Substitutions in a nanobody directed at a NIPSNAP protein

The site on this Microbacteriaceae NIPSNAP protein mixes charged and hydrophobic side chains across a strand and neighbouring helices. A binder must cover the nonpolar groups while compensating the polar ones for the water they lose. All structures and binding outcomes described here were computed, and none came from an assay.

Target sequence: MTERTFQLRHYTTVPEHFDGFVAWWARTLPPLRARHGFAVESAYGIRDRHQFIWVVSHPGDRAAFEAAERRYADAADRAAAFAGIPNWMETMDITFVDAVTTTAQEIDRQEPGEAPQ

Starting nanobody (VHH) sequence: EVQLVESGGGLVQPGGSLRLSCAASGRTEDIFYTAWFRQAPGQEREFVAGIIELYGFKLYADSVRGRFTNSRDNSKNTLYLQMNSLRAEDTAVYYCAASEDYYYTRPNRTESYDYWGQGTLVTVSS

This is the structural model for those sequences.
Amino acid sequence: MTERTFQLRHYTTVPEHFDGFVAWWARTLPPLRARHGFAVESAYGIRDRHQFIWVVSHPGDRAAFEAAERRYADAADRAAAFAGIPNWMETMDITFVDAVTTTAQEIDRQEPGEAPQ
Amino acid sequence: EVQLVESGGGLVQPGGSLRLSCAASGRTEDIFYTAWFRQAPGQEREFVAGIIELYGFKLYADSVRGRFTNSRDNSKNTLYLQMNSLRAEDTAVYYCAASEDYYYTRPNRTESYDYWGQGTLVTVSS
Repeated sequence: MTERTFQLRHYTTVPEHFDGFVAWWARTLPPLRARHGFAVESAYGIRDRHQFIWVVSHPGDRAAFEAAERRYADAADRAAAFAGIPNWMETMDITFVDAVTTTAQEIDRQEPGEAPQ
Repeated sequence: EVQLVESGGGLVQPGGSLRLSCAASGRTEDIFYTAWFRQAPGQEREFVAGIIELYGFKLYADSVRGRFTNSRDNSKNTLYLQMNSLRAEDTAVYYCAASEDYYYTRPNRTESYDYWGQGTLVTVSS
């Protein structure tokens, strides 16, 4: 069992940028985050509200997550991926969250499943 | 501690432009989010524009989008709000605010911000 820290991100885009943001995010963010030790747990669009909700995680406690996030923010590959992107966002809410374990459907007592997706 | 000092307010005609500055000093390395708020007489402080400092993402209230541009000069530790196409409704005291990385959750709410400047008055009138 390995401790992980989870961060919920809830964005509202400028309406005309929603589709462009989702397309860019989907092709760009998961592999970029993975190279830096993060996992993208889930991602959802609310098209009629121009909102995007996703959860990212990293091994360790909150201090470990924050240290990794600062290194990621300064990374050259991130800077390259974000170069020239539009100003997508109206709001961006970022919150650390705790995973809620659901009942595992295991025959042999596996670990609880991942958060609902 | 972080100290924030606004400047650049003044009287301007409708349709005019003005640039506000916010000089930050102290322990600024822990700042996650910075913002401009404004308050007209008898109103609550309302969000105008913000920057997620870690990423450089810029956020704007609907009422100012396309007219105002916020930015940061990291070498001078200074935040700017360029205000164009000013309207009478933009008359307010403008405040610079900052929050530490640790507790950022809602950028358009005053409760998210730990540090505030004294304010600078912008008056838009003919």

Numbering is sequential along each chain, not by an antibody scheme. Target residues are identified as such, and all others belong to the binder. The starting nanobody served as the first working design.

Y55->M + L59->H + D101->E + Y104->F was predicted to impair binding severely. In CDR2, Y55 had hydrogen-bonded to target R9 and E69 while lying against target A73 and R78, and methionine lacks both its hydroxyl and its ring. In CDR3, D101 had formed a salt bridge with target R70. The mutant could not be placed reliably, so its contacts were unknown.

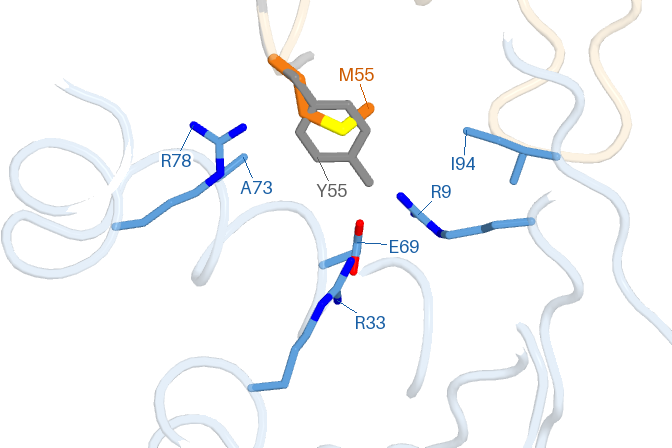
Y55->M overlaid on the earlier pose near target R9, E69, A73 and R78, with the old side chain gray, the new one orange and target residues blue. Dashes in these pictures mark polar contacts in a single prediction; the text goes by what most predictions agree on, which may be fewer bonds.

Y55->G + F57->V was also predicted to impair binding greatly. Glycine removed the Y55 side chain, and valine replaced a ring that had rested on target F82 and M92. No dependable structure emerged, but the loss of both aromatic groups was a plausible cause.

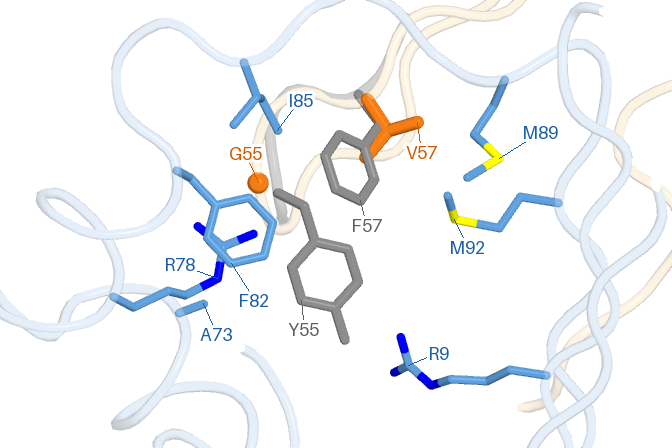
Y55->G + F57->V overlaid on the earlier pose near target R9, F82 and M92.

The mutant F32->D + L59->P + Y102->I + Y104->F was predicted to impair binding. L59 had lain against target T91 and M92, and the Y102 backbone had hydrogen-bonded to target R62, whereas F32 and Y104 had made little contact. Proline may have distorted the CDR2 backbone, although the binding geometry was too uncertain to tell.

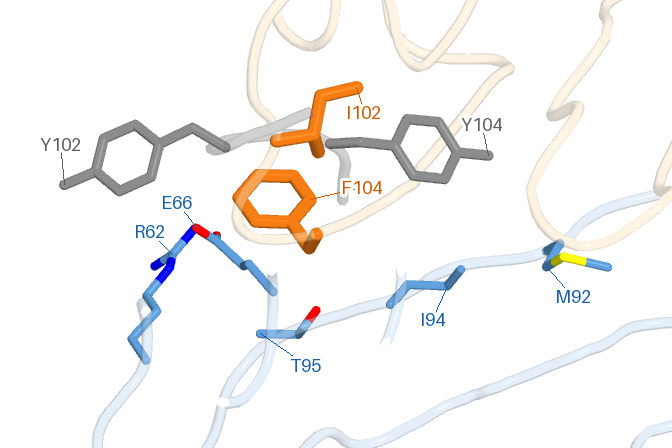
Y102->I + Y104->F overlaid on the earlier pose near target R62, E66 and I94.

L54->I + T105->V was predicted to improve binding greatly and became the working design. T105 had only grazed the target strand, whereas V105 packed against target I94 and formed a backbone-to-backbone hydrogen bond with it. Valine favors extended backbones and offers a methyl in place of threonine's hydroxyl, which may have suited this pairing. I54 kept leucine's contact with target A73 but lost that with target R70. Elsewhere, Y102 settled against target E66 and F96, Y103 met target R62, and D101 no longer lay close to the like charge of target E66. Neither substitution was tested alone.

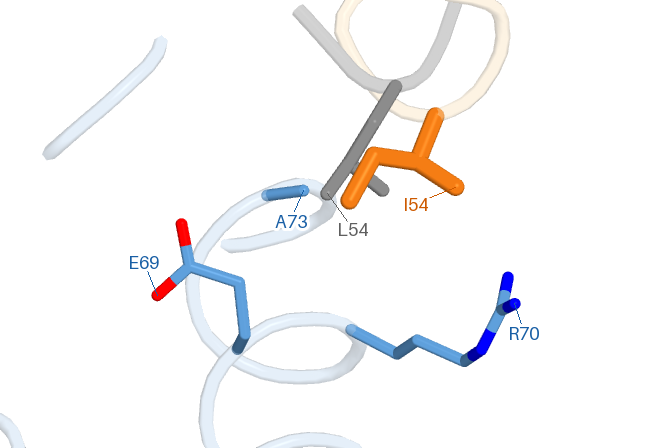
L54->I beside target E69, R70 and A73.

F32->Q + N108->S was predicted to impair binding sharply. F32 had only brushed target R70, and N108 had rested on target T91, which the shorter serine might not reach. These modest contacts did not explain so large an effect, and the mutant's position was unresolved.

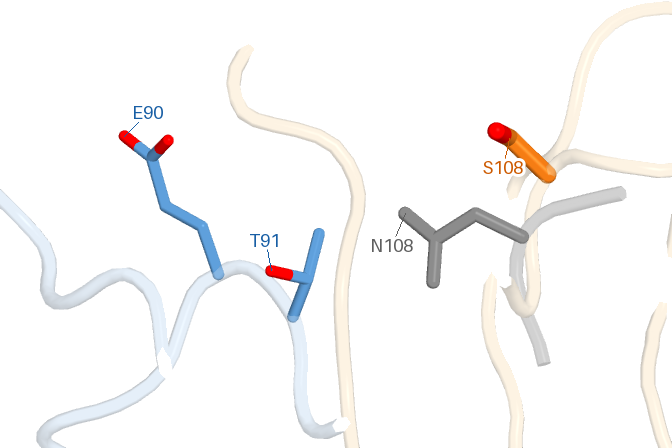
N108->S overlaid on the earlier pose near target E90 and T91.

Combining I54->L + Y102->V + Y104->R + R106->N was likewise predicted to impair binding severely. R106 had formed a salt bridge with target D93 and a hydrogen bond to the backbone of target I94, and neutral asparagine cannot supply that charge. The rings lying on target E66, F96 and T95 were also removed, while position 54 reverted to leucine. With no trustworthy model of the complex, the cause remained open.

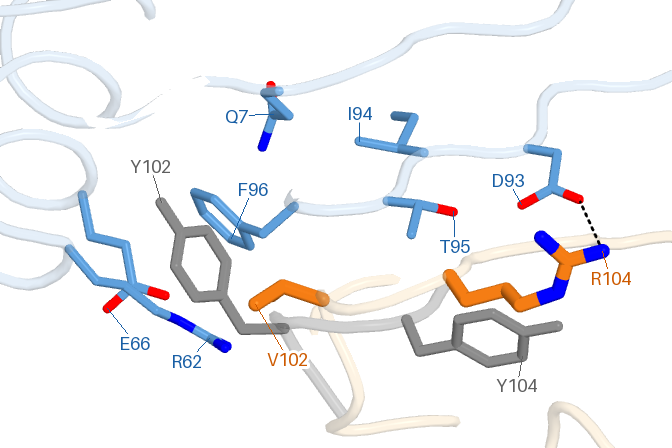
Y102->V + Y104->R beside target E66, T95 and F96.

F32->I + Y55->E was predicted to impair binding. I32, like phenylalanine, scarcely reached target R70. E55 formed a salt bridge with target R9 and touched target M92 and I94, but it also brought a negative charge close to target E69. Tyrosine's neutral hydroxyl had bonded to both of these oppositely charged residues, and probably suited the pair better than a carboxylate that attracted one and repelled the other.

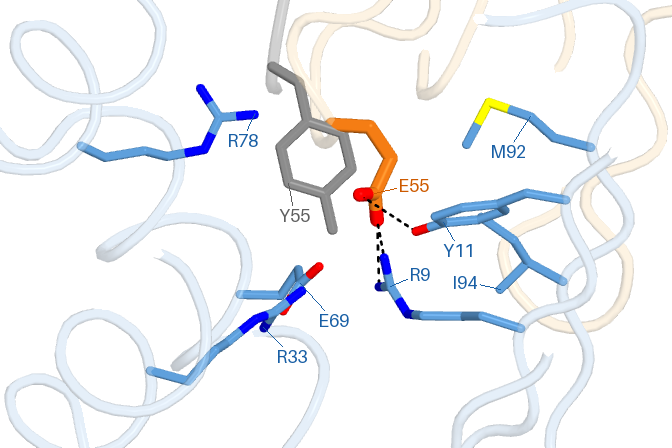
Y55->E near target R9, E69 and R78, with the old binder overlaid on the new pose.

K58->H + Y102->F + P107->A + N108->D was predicted to impair binding greatly. H58 retained a backbone hydrogen bond to target N87, and A107 remained as marginal a contact as proline. However, the ring at 102 shifted from target E66 and F96 to target I94, against which V105 stopped packing. D108 gave up the contact with target T91 and sat near target D93, suggesting repulsion between carboxylates.

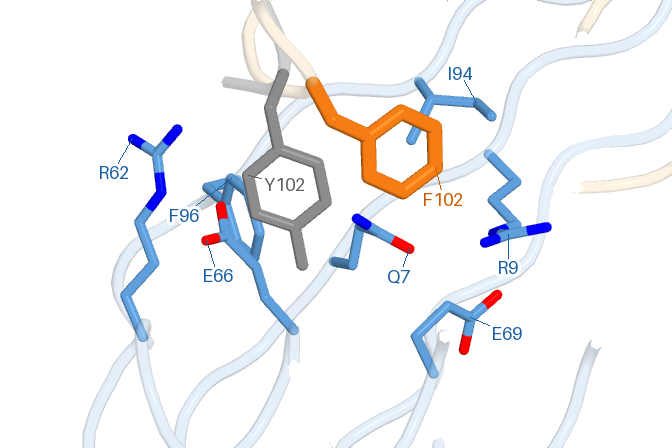
Y102->F among target E66, I94 and F96.

S99->T + Y102->S + Y104->S + P107->S was predicted to improve binding and was carried forward as the working design. S102 exchanged aromatic packing for hydrogen bonds to target R62 and E66, and S104 stayed against target T95 while adding a hydrogen bond to it. S107 bonded to target D93 and the backbone of target M92, both of which proline had hardly touched. Y33 in CDR1 also gained a bond to that backbone, although V105 lost its side-chain packing. Small hydroxyl-bearing residues appeared to fit the polar groups along the strand, but their shares could not be separated. Position 99 made no lasting contact before or after.

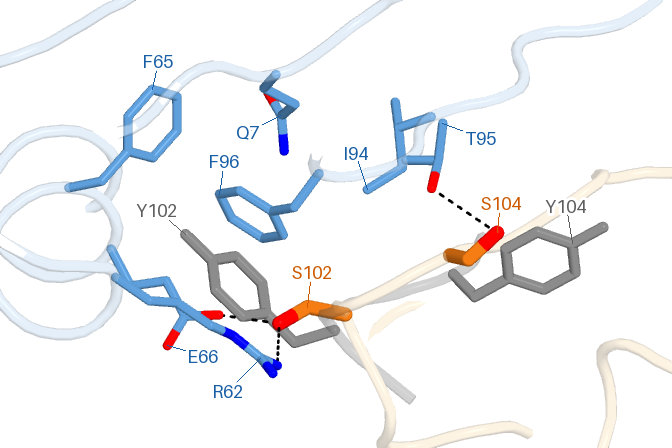
Y102->S + Y104->S beside target R62, E66 and T95.

Y33->M + V105->H was predicted to impair binding severely. Lacking a hydroxyl, M33 lost the hydrogen bond to the backbone of target M92 and found no stable replacement. H105 preserved the backbone pairing with target I94, but K58 lost its bond to target N87 and S104 its packing against target T95, suggesting a wider disturbance.

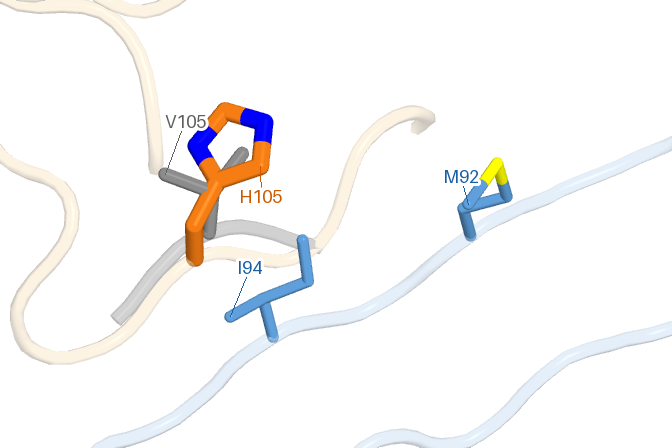
V105->H beside target M92 and I94.

The pair Y33->W + L59->F was also predicted to impair binding greatly. W33 lay on target M92 and I94 without tyrosine's hydrogen bond, while F59 kept target M89 but traded target T91 and M92 for target E90. A new salt bridge from R65 to target E90 accompanied the loss of bonds from K58 and S107. Both replacements of Y33 thus hinted that its hydroxyl mattered, though neither was isolated.

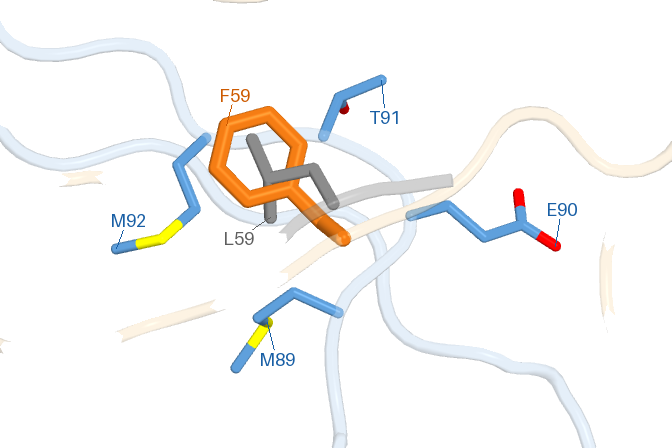
L59->F beside target M89, E90, T91 and M92.

S102->W + S107->W was predicted to impair binding sharply. W102 packed against target E66, E69 and F96 but forfeited serine's hydrogen bonds. W107 touched target T91 and still bonded to target D93, yet both it and Y33 lost their bonds to the backbone of target M92. The bulky rings probably hindered the close approach that this polar network required.

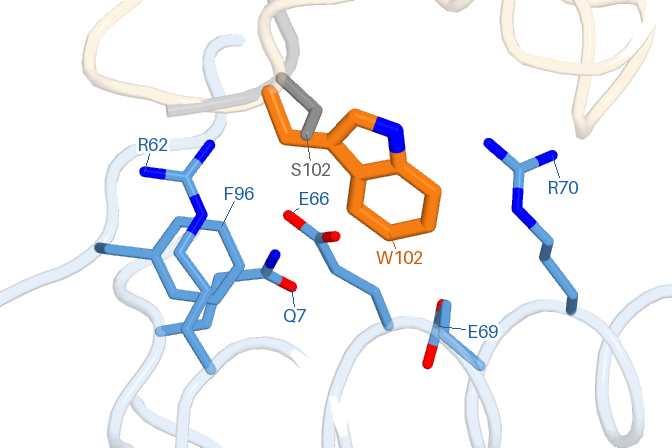
S102->W among target R62, E66, E69 and F96.

L59->Y + S102->I was predicted to impair binding severely as well. Isoleucine cannot reproduce serine's side-chain bonds to target R62 and E66, and tyrosine may have been too large for leucine's place against target M89, T91 and M92. No credible arrangement of the complex was available to check either idea.

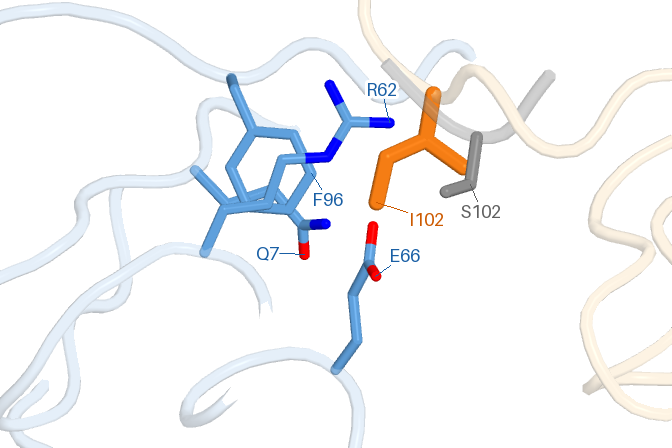
S102->I beside target R62, E66 and F96.

I52->L + K58->P + S102->T + Y103->D was predicted to impair binding. L52 still touched target M92, and T102 kept serine's hydrogen bonds. D103 gained a salt bridge with target R62 and a hydrogen bond to target T95, but D101 lost its own bridge to that arginine. The backbone-to-backbone bond from position 103 to target F96 gave way to a side-chain bond, and P58, which has no amide hydrogen, lost the bond to target N87. These losses may have outweighed the gains.

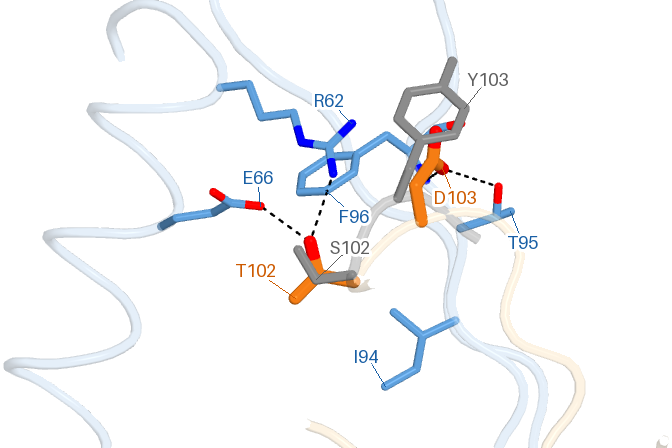
S102->T + Y103->D beside target R62, E66, T95 and F96.

F32->Y + E100->T was predicted to improve binding and became the working design. Y32 rested on target I94 as phenylalanine had, and neither residue at 100 made persistent contact. The substitutions added hydroxyls and removed a negative charge, but the contacts did not explain the gain.

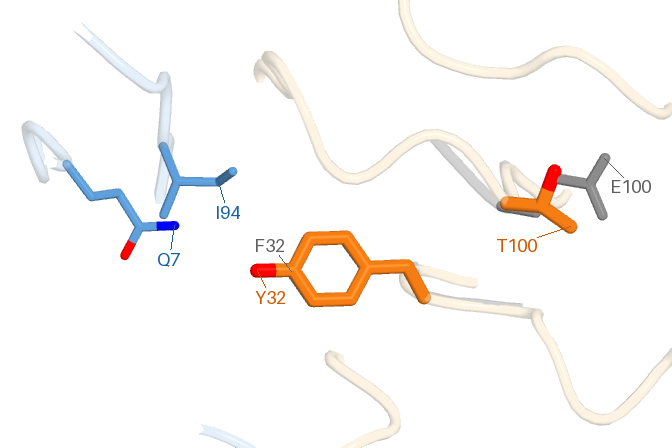
F32->Y + E100->T with target Q7 and I94.

This mutant was the best design overall, with a confidently modelled interface and predicted binding far better than at the start. It carried F32->Y + L54->I + S99->T + E100->T + Y102->S + Y104->S + T105->V + P107->S.

Final sequence: EVQLVESGGGLVQPGGSLRLSCAASGRTEDIYYTAWFRQAPGQEREFVAGIIEIYGFKLYADSVRGRFTNSRDNSKNTLYLQMNSLRAEDTAVYYCAATTDSYSVRSNRTESYDYWGQGTLVTVSS

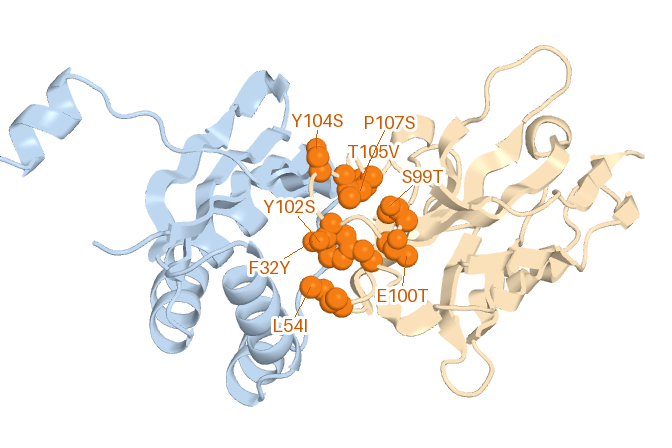
The final complex, with the target pale blue, the binder pale orange and side chains that differ from the start as orange spheres.

For this target, the predictions favored a CDR3 lying along the strand, with the backbones of Y103 and V105 paired to target F96 and I94. Serines at 102, 104 and 107 supplied hydrogen bonds, while D101 and R106 complemented the charges of target R62 and D93. Outside CDR3, they favored an aromatic residue at 32 against target I94, tyrosine at 33 for the backbone of target M92, and tyrosine at 55 for target R9 and E69. Hydrophobic I52, F57 and L59 gathered around target M92, with I54 against target A73. Although every substitution was tested in combination, the predictions argued against replacing Y33 or Y55, adding rings at 59, putting bulky hydrophobic groups at 102 or 107, introducing proline at 58 or 59, and placing carboxylates beside target E69 or D93.